# Editing a nanobody against a bleomycin resistance protein

The target is a bleomycin resistance protein from the Terrabacteria group: MAGIDFTSIAPIIPVRDLDVALARYRQLGFDARAYQGPNRYGFVDRGRASIHLAEWAEHDPLSTSSSVYLYVTDADALYAEWQMVQARENLGGHLHSPHDTPYGLREFAYVDPDGTLHRVGSPLARR

The starting binder is a nanobody (VHH): EVQLVESGGGLVQAGGSLRLSCVASGITLDNSFNAWYRQPPGNERDWVATIEGGTTEYADSVKGRFTVSRDNAKNTLYLQMNSLEPEDTATYYCWDRDKDIWGQGTLVTVSS

Predicted complex (target, then binder):
């Protein structure tokens, strides 16, 4: 029985200032670019991960529960990369340290100035 | 219904102390990942402290003065704030990562 397959998903996340948000994602190693049309909209990609940004100047970072889970090959290595960026560029928001989870992942978190929670996980090493 | 409710804020003189509370309902804080943030007037939210399991971390600006802790029996997160400075004036929010929820905040005003 043939059905329609879903091929990908890209969450659409509100940001108060698109240019500021795009620059921040570029510093975090994403390919981040603005839509070339009249709407204030952005595309953010790294590997197979895709995020879209919609500009909303009145967005309240406290009243949104926008969150994404990013599965990566090595959460500790990505955390170290983003720590270096934070030290160099003063990203804003906060980068929470990695920890082992009961659900089999090594995980860290980044809460950005627009209030978006990025949870980042990779499989726990055996042992 | 899942809720975080902060309390314990108020007006305090520089050098004084306050203890903030964050009572959780609808979720269990035991072994959870929680943090305190603060928002100074006219500024963005700043991270203050994190507690996960037995591990704590603090922003450089509060190290040695603030202590985060959790009472699992009361399902309550605490922030003990000592040697308060006018720069600590802010609305303080507790945060639960797993539910990605914030409390409504409690205002701390430190007078010189």

The site centres on target strands bearing His94, His96 and His99, the nonpolar Ala109, Val111 and Leu117, and the charged Glu107 and Arg119. Target loops add Arg16, Pro61, Leu62 and several serines. The nanobody meets this surface with its framework and all three complementarity-determining regions (CDRs). Numbering is sequential along each chain and follows no antibody scheme.

However plausible, the structures and binding effects below are computed, not measured. Each variant is compared with its parent, the best design so far.

## Phe33→Leu and Thr50→Asp

In the binder, Phe33 of CDR1 rests against target His96 and His99, while Thr50 of CDR2 hydrogen-bonds to His96. Changing them to Leu and Asp has a large positive predicted effect, and this variant becomes the parent.

Leu33 touches only His96, and Asp50 both hydrogen-bonds to that ring and lies against it. A carboxylate may be a better partner for this histidine than a hydroxyl, but neither edit can be credited alone.

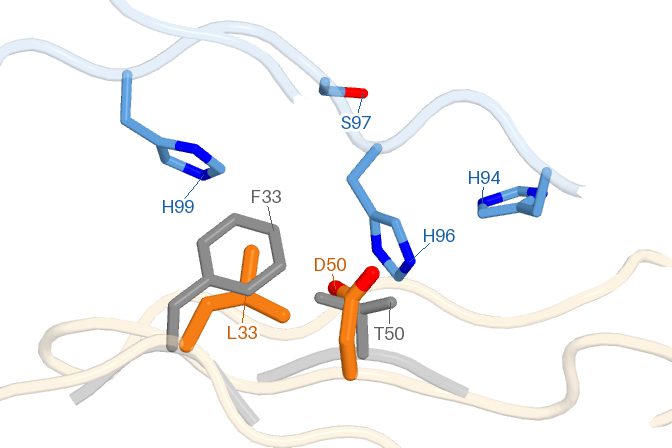
Phe33→Leu and Thr50→Asp near target His96 and His99, with old side chains gray, new ones orange and target residues blue. Each close-up shows one of several predicted models, with close polar atoms joined by dashes; a bond that most other predictions lack is treated as absent in the text.

## Arg97→Val

Valine replaces CDR3's Arg97, which forms a salt bridge with target Glu107, touches Leu117 and sits near the like-charged Arg119. The predicted effect is strongly negative, so the parent stays.

The variant cannot be placed reliably on the target. A short side chain branched next to the backbone may suit this loop poorly.

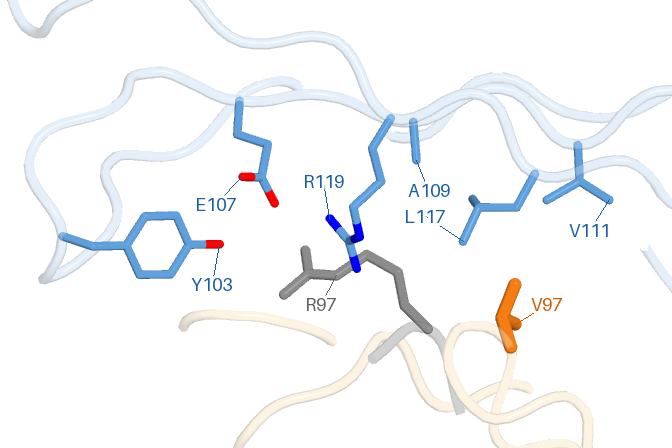
Arg97→Val beside target Glu107, Leu117 and Arg119.

## Trp95→Val and Asp100→His

Both edits fall in CDR3, where Trp95 covers target His96, Val111 and Leu117, and Asp100 touches Leu117. Together they have a large negative predicted effect and are dropped.

Val95 has no stable contact, while His100 hydrogen-bonds to the backbone of target Thr64 and Ser65. The binder shifts, and its Tyr37 loses target His94 and His96. Removing the broad indole ring is a likely cause, though the pair does not isolate it.

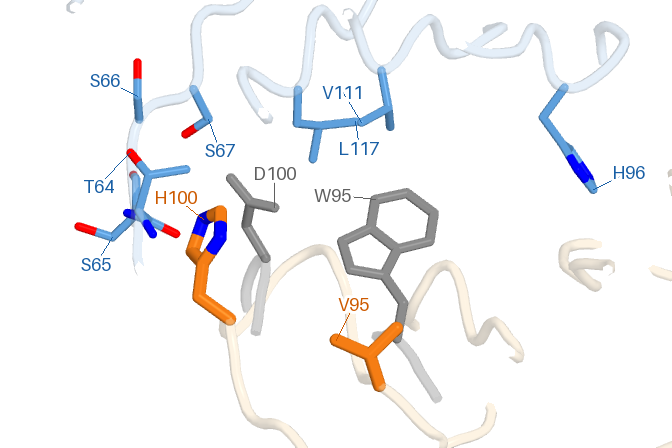
Trp95→Val and Asp100→His with target Thr64, Ser65, His96, Val111 and Leu117.

## Arg97→Leu

Leucine now replaces the binder arginine that pairs with target Glu107 and lies by Leu117 and Arg119. The predicted effect is neutral, and the parent keeps Arg97.

Leu97 lies against target Arg119. Nonpolar contact and relief from charge repulsion may offset the lost salt bridge, which appears dispensable.

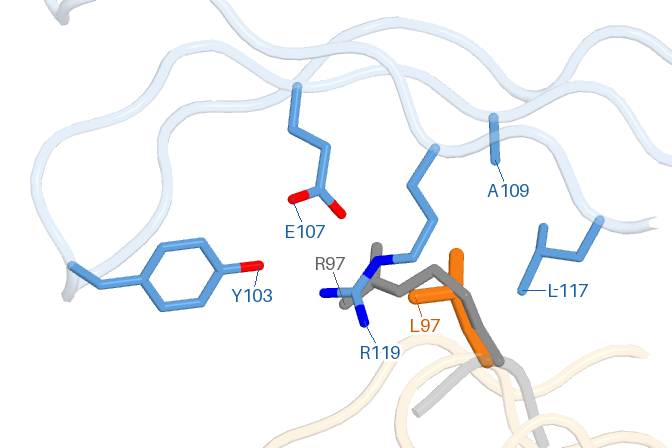
Arg97→Leu beside target Glu107, Leu117 and Arg119.

## Asp98→Ser

In the parent, CDR3's Asp98 forms a salt bridge with target Arg119. With serine in its place, the predicted effect is strongly negative, and the edit is discarded.

No dependable binding arrangement emerges. The acid may be needed to balance the neighbouring positive charges of binder Arg97 and target Arg119, or to shape the loop.

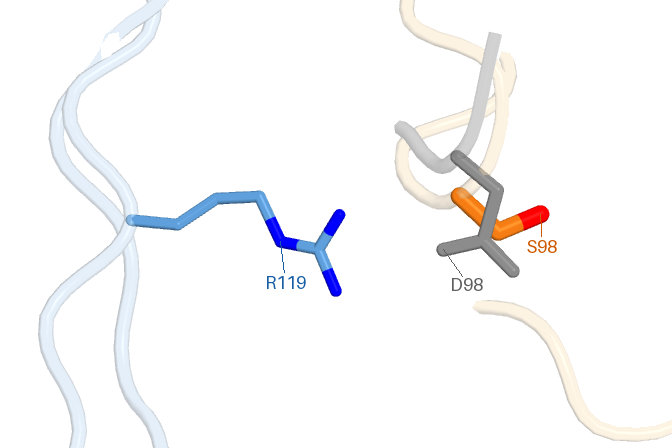
Asp98→Ser with target Arg119.

## Arg97→Tyr

This variant puts tyrosine in place of binder Arg97, with its bridge to target Glu107, contact with Leu117 and proximity to Arg119. The predicted effect is positive, and Tyr97 is carried forward.

Tyr97 touches target His99, Ala109, Leu117 and Arg119 and hydrogen-bonds to Glu107 and Arg119, although binder Glu52 loses a hydrogen bond to target His99. Tyrosine probably suits this mixed patch because its ring covers nonpolar surface while its uncharged hydroxyl can engage either charge.

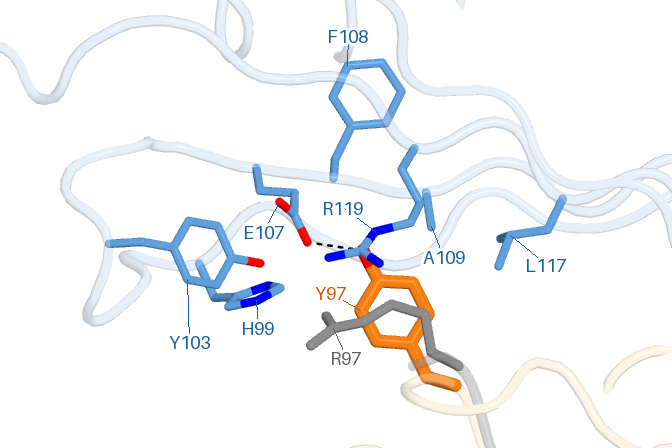
Arg97→Tyr among target His99, Glu107, Ala109, Leu117 and Arg119.

## Asp50→Glu and Asp100→Leu

Binder Asp50 touches and hydrogen-bonds to target His96, and binder Asp100 meets target Leu117. Lengthening the first and making the second nonpolar has a large negative predicted effect. The parent stands.

Glu50 keeps the hydrogen bond without the packing, and Leu100 touches target Ser65 and Leu117. Binder Glu57, Trp95 and Tyr97 each lose an interaction, suggesting that one or both edits disturb the wider fit.

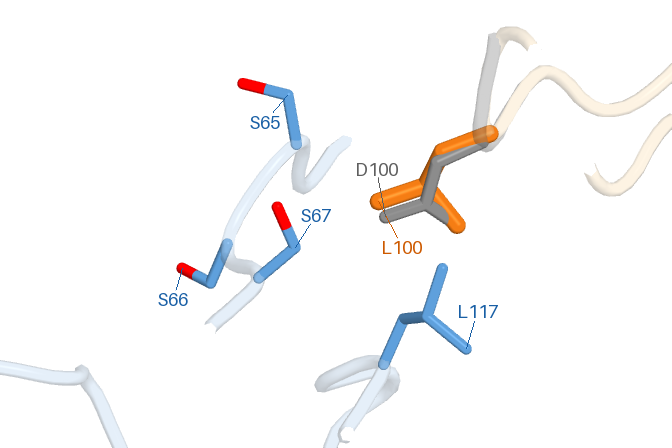
Asp100→Leu near target Ser65 and Leu117.

## Trp95→Ser

Here the only edit is at binder Trp95, which spans target His96, Val111 and Leu117. The predicted effect is strongly negative, and tryptophan stays.

Ser95 finds no lasting partner, and the binder moves. Its Tyr37 leaves target His94 and His96 for Leu62, while its Trp47 and Asp50 hydrogen-bond to target His94. As the Val95 variant also moves, the large ring probably helps seat the whole nanobody.

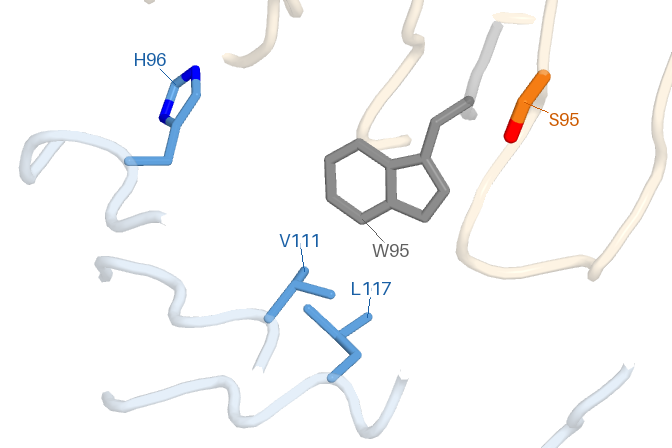
Trp95→Ser facing target His96, Val111 and Leu117.

## Thr55→Ser and Asp100→His

Thr55 in CDR2 has no consistent target contact, whereas binder Asp100 touches target Leu117. The pair of edits is about neutral in predicted effect and is not retained.

Ser55 likewise has no partner. His100 touches target Ser65 and Leu117 and hydrogen-bonds to the backbone of Ser66 and Gly115, so extra contacts need not bring a gain. Its tolerance here also points to Val95 as the problem in the earlier pair.

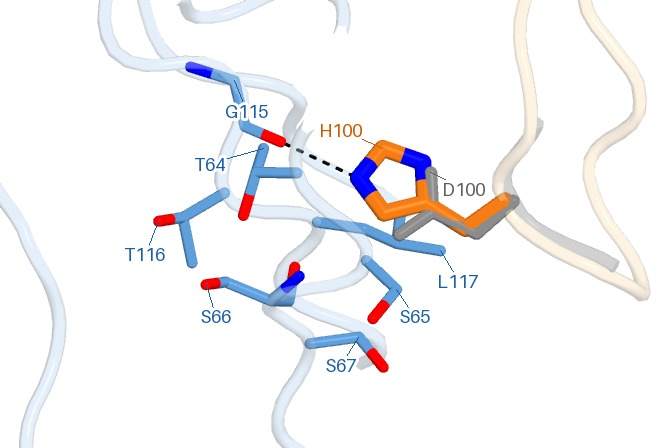
Asp100→His near target Ser65, Ser66, Gly115 and Leu117.

## Asp50→Ser and Asp100→Glu

These edits replace the binder aspartates that contact target His96 and Leu117, respectively. Their predicted effect is negative, leaving the parent unchanged.

Ser50 only grazes His96. Glu100 keeps Leu117 and adds a hydrogen bond to target Ser67 and a salt bridge to Arg119. The loss at His96 may outweigh these additions, although the edits are not tested separately.

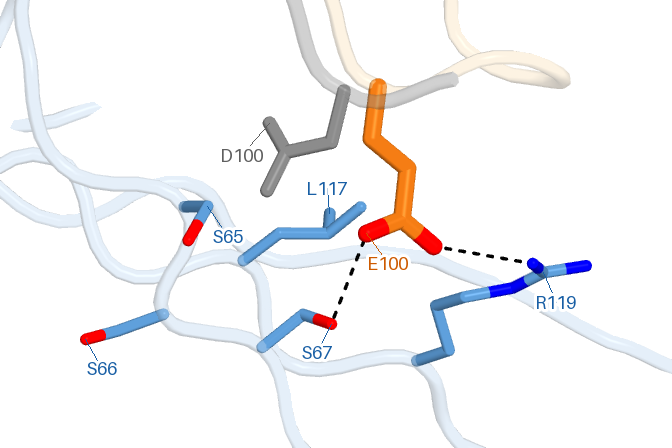
Asp100→Glu near target Ser67, Leu117 and Arg119.

## Leu33→Ile and Ala35→Val

In CDR1, Leu33 rests on target His96 and Ala35 just brushes it. Making both β-branched has a negative predicted effect, and neither edit is kept.

Ile33 contacts target His99 instead, while Val35 meets His96. Backbone hydrogen bonds appear elsewhere, but CDR2 loses its hydrogen bonds to target His96 and Ser97 and its packing against His99. The new shapes may crowd CDR2 away from its partners.

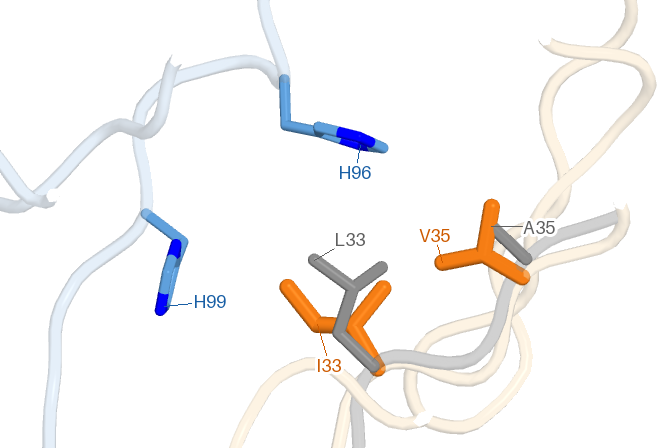
Leu33→Ile and Ala35→Val beside target His96 and His99.

## Tyr97→Ala

Alanine removes the binder ring that covers target His99, Ala109, Leu117 and Arg119, along with the hydrogen bonds to Glu107 and Arg119. The predicted effect is negative, so Tyr97 remains.

Ala97 scarcely reaches target Leu117. Binder Glu52 regains its hydrogen bond to target His99, apparently too little to repay the lost coverage.

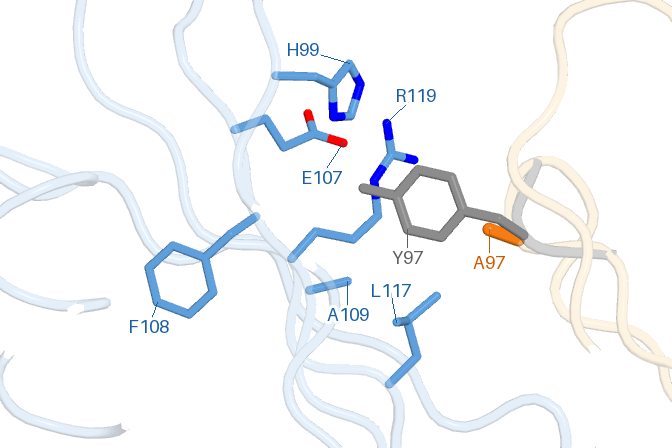
Tyr97→Ala with target His99, Glu107, Leu117 and Arg119.

## Trp95→Phe and Tyr97→Glu

This variant alters two CDR3 rings, Trp95 over target His96, Val111 and Leu117, and Tyr97 by target Glu107 and Arg119. A strongly negative predicted effect rules it out.

Phe95 retains only Val111, and Glu97 touches Leu117 while bringing a negative charge near Glu107. Reduced packing and repulsion could both contribute.

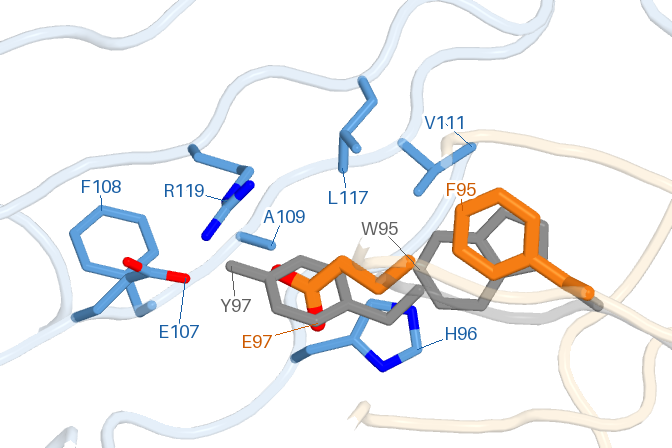
Trp95→Phe and Tyr97→Glu with target His96, Glu107, Val111 and Leu117.

## Glu57→Ser and Tyr97→His

CDR2's Glu57 hydrogen-bonds to target Ser97, and binder Tyr97 to target Glu107 and Arg119. For the two edits together, the predicted effect is negative, and the parent is retained.

Ser57 makes no stable contact. Binder His97 still bonds to Glu107 and touches Leu117 and Arg119, but lacks the Arg119 hydrogen bond and the contacts with target His99 and Ala109. Shorter reach at either position may be responsible.

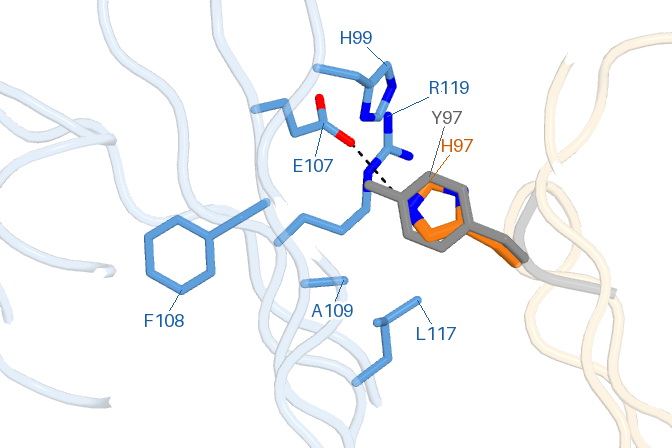
Tyr97→His beside target Glu107, Leu117 and Arg119.

## Asp30→Gly and Asn34→His

Neither Asp30 nor Asn34, both in CDR1, touches the target consistently. Replacing them has a positive predicted effect, and the variant becomes the parent.

Gly30 and His34 also lack steady partners, so contacts do not explain the gain. An influence on loop shape is possible.

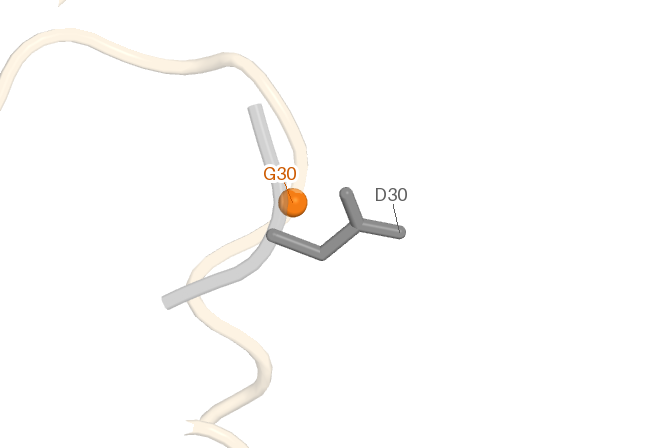
Asp30→Gly, with no target residue near enough to draw.

## Ala35→Lys

Lysine replaces binder Ala35, which lightly touches target His96. The predicted effect is large and negative, and alanine stays.

No reliable pose is found. A long, charged side chain may simply lack room beside the histidine.

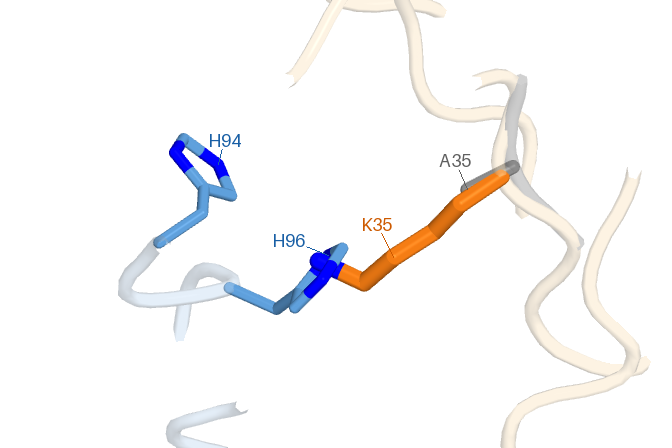
Ala35→Lys laid onto the parent's pose, near target His94 and His96.

## The final design and what the target wants

The best design carries Asp30→Gly, Phe33→Leu, Asn34→His, Thr50→Asp and Arg97→Tyr: EVQLVESGGGLVQAGGSLRLSCVASGITLGNSLHAWYRQPPGNERDWVADIEGGTTEYADSVKGRFTVSRDNAKNTLYLQMNSLEPEDTATYYCWDYDKDIWGQGTLVTVSS

Relative to the start, the predicted effect is strongly positive, and the interface is modelled with confidence.

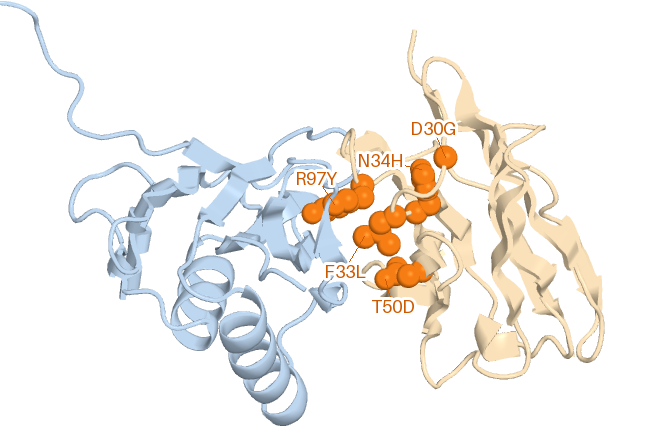
The final complex, with the target pale blue, the binder pale orange and side chains that differ from the start as orange spheres.

The predictions favor two large aromatics in CDR3: Trp95 across target His96, Val111 and Leu117, and Tyr97 hydrogen-bonding to target Glu107 and Arg119. Around target His96, they favor binder Leu33 paired with the short acid Asp50, and a small Ala35. Binder Asp98 and the Gly30 and His34 pair seem worth keeping despite having no steady contact in the final model, while position 100 appears to tolerate histidine.

The modelled interface also uses binder Glu52 and Glu57 against target His99 and Ser97. The framework, never edited here, supplies Tyr37 and Trp47 at the target histidines, Arg45, Tyr93 and Trp102 around target Leu62, and Glu44 opposite target Arg16.

The predictions disfavor smaller side chains at binder position 95, valine or alanine at 97, lysine at 35, and probably an acid facing target Glu107. They also warn against gaining new contacts at the expense of the fit around target His96.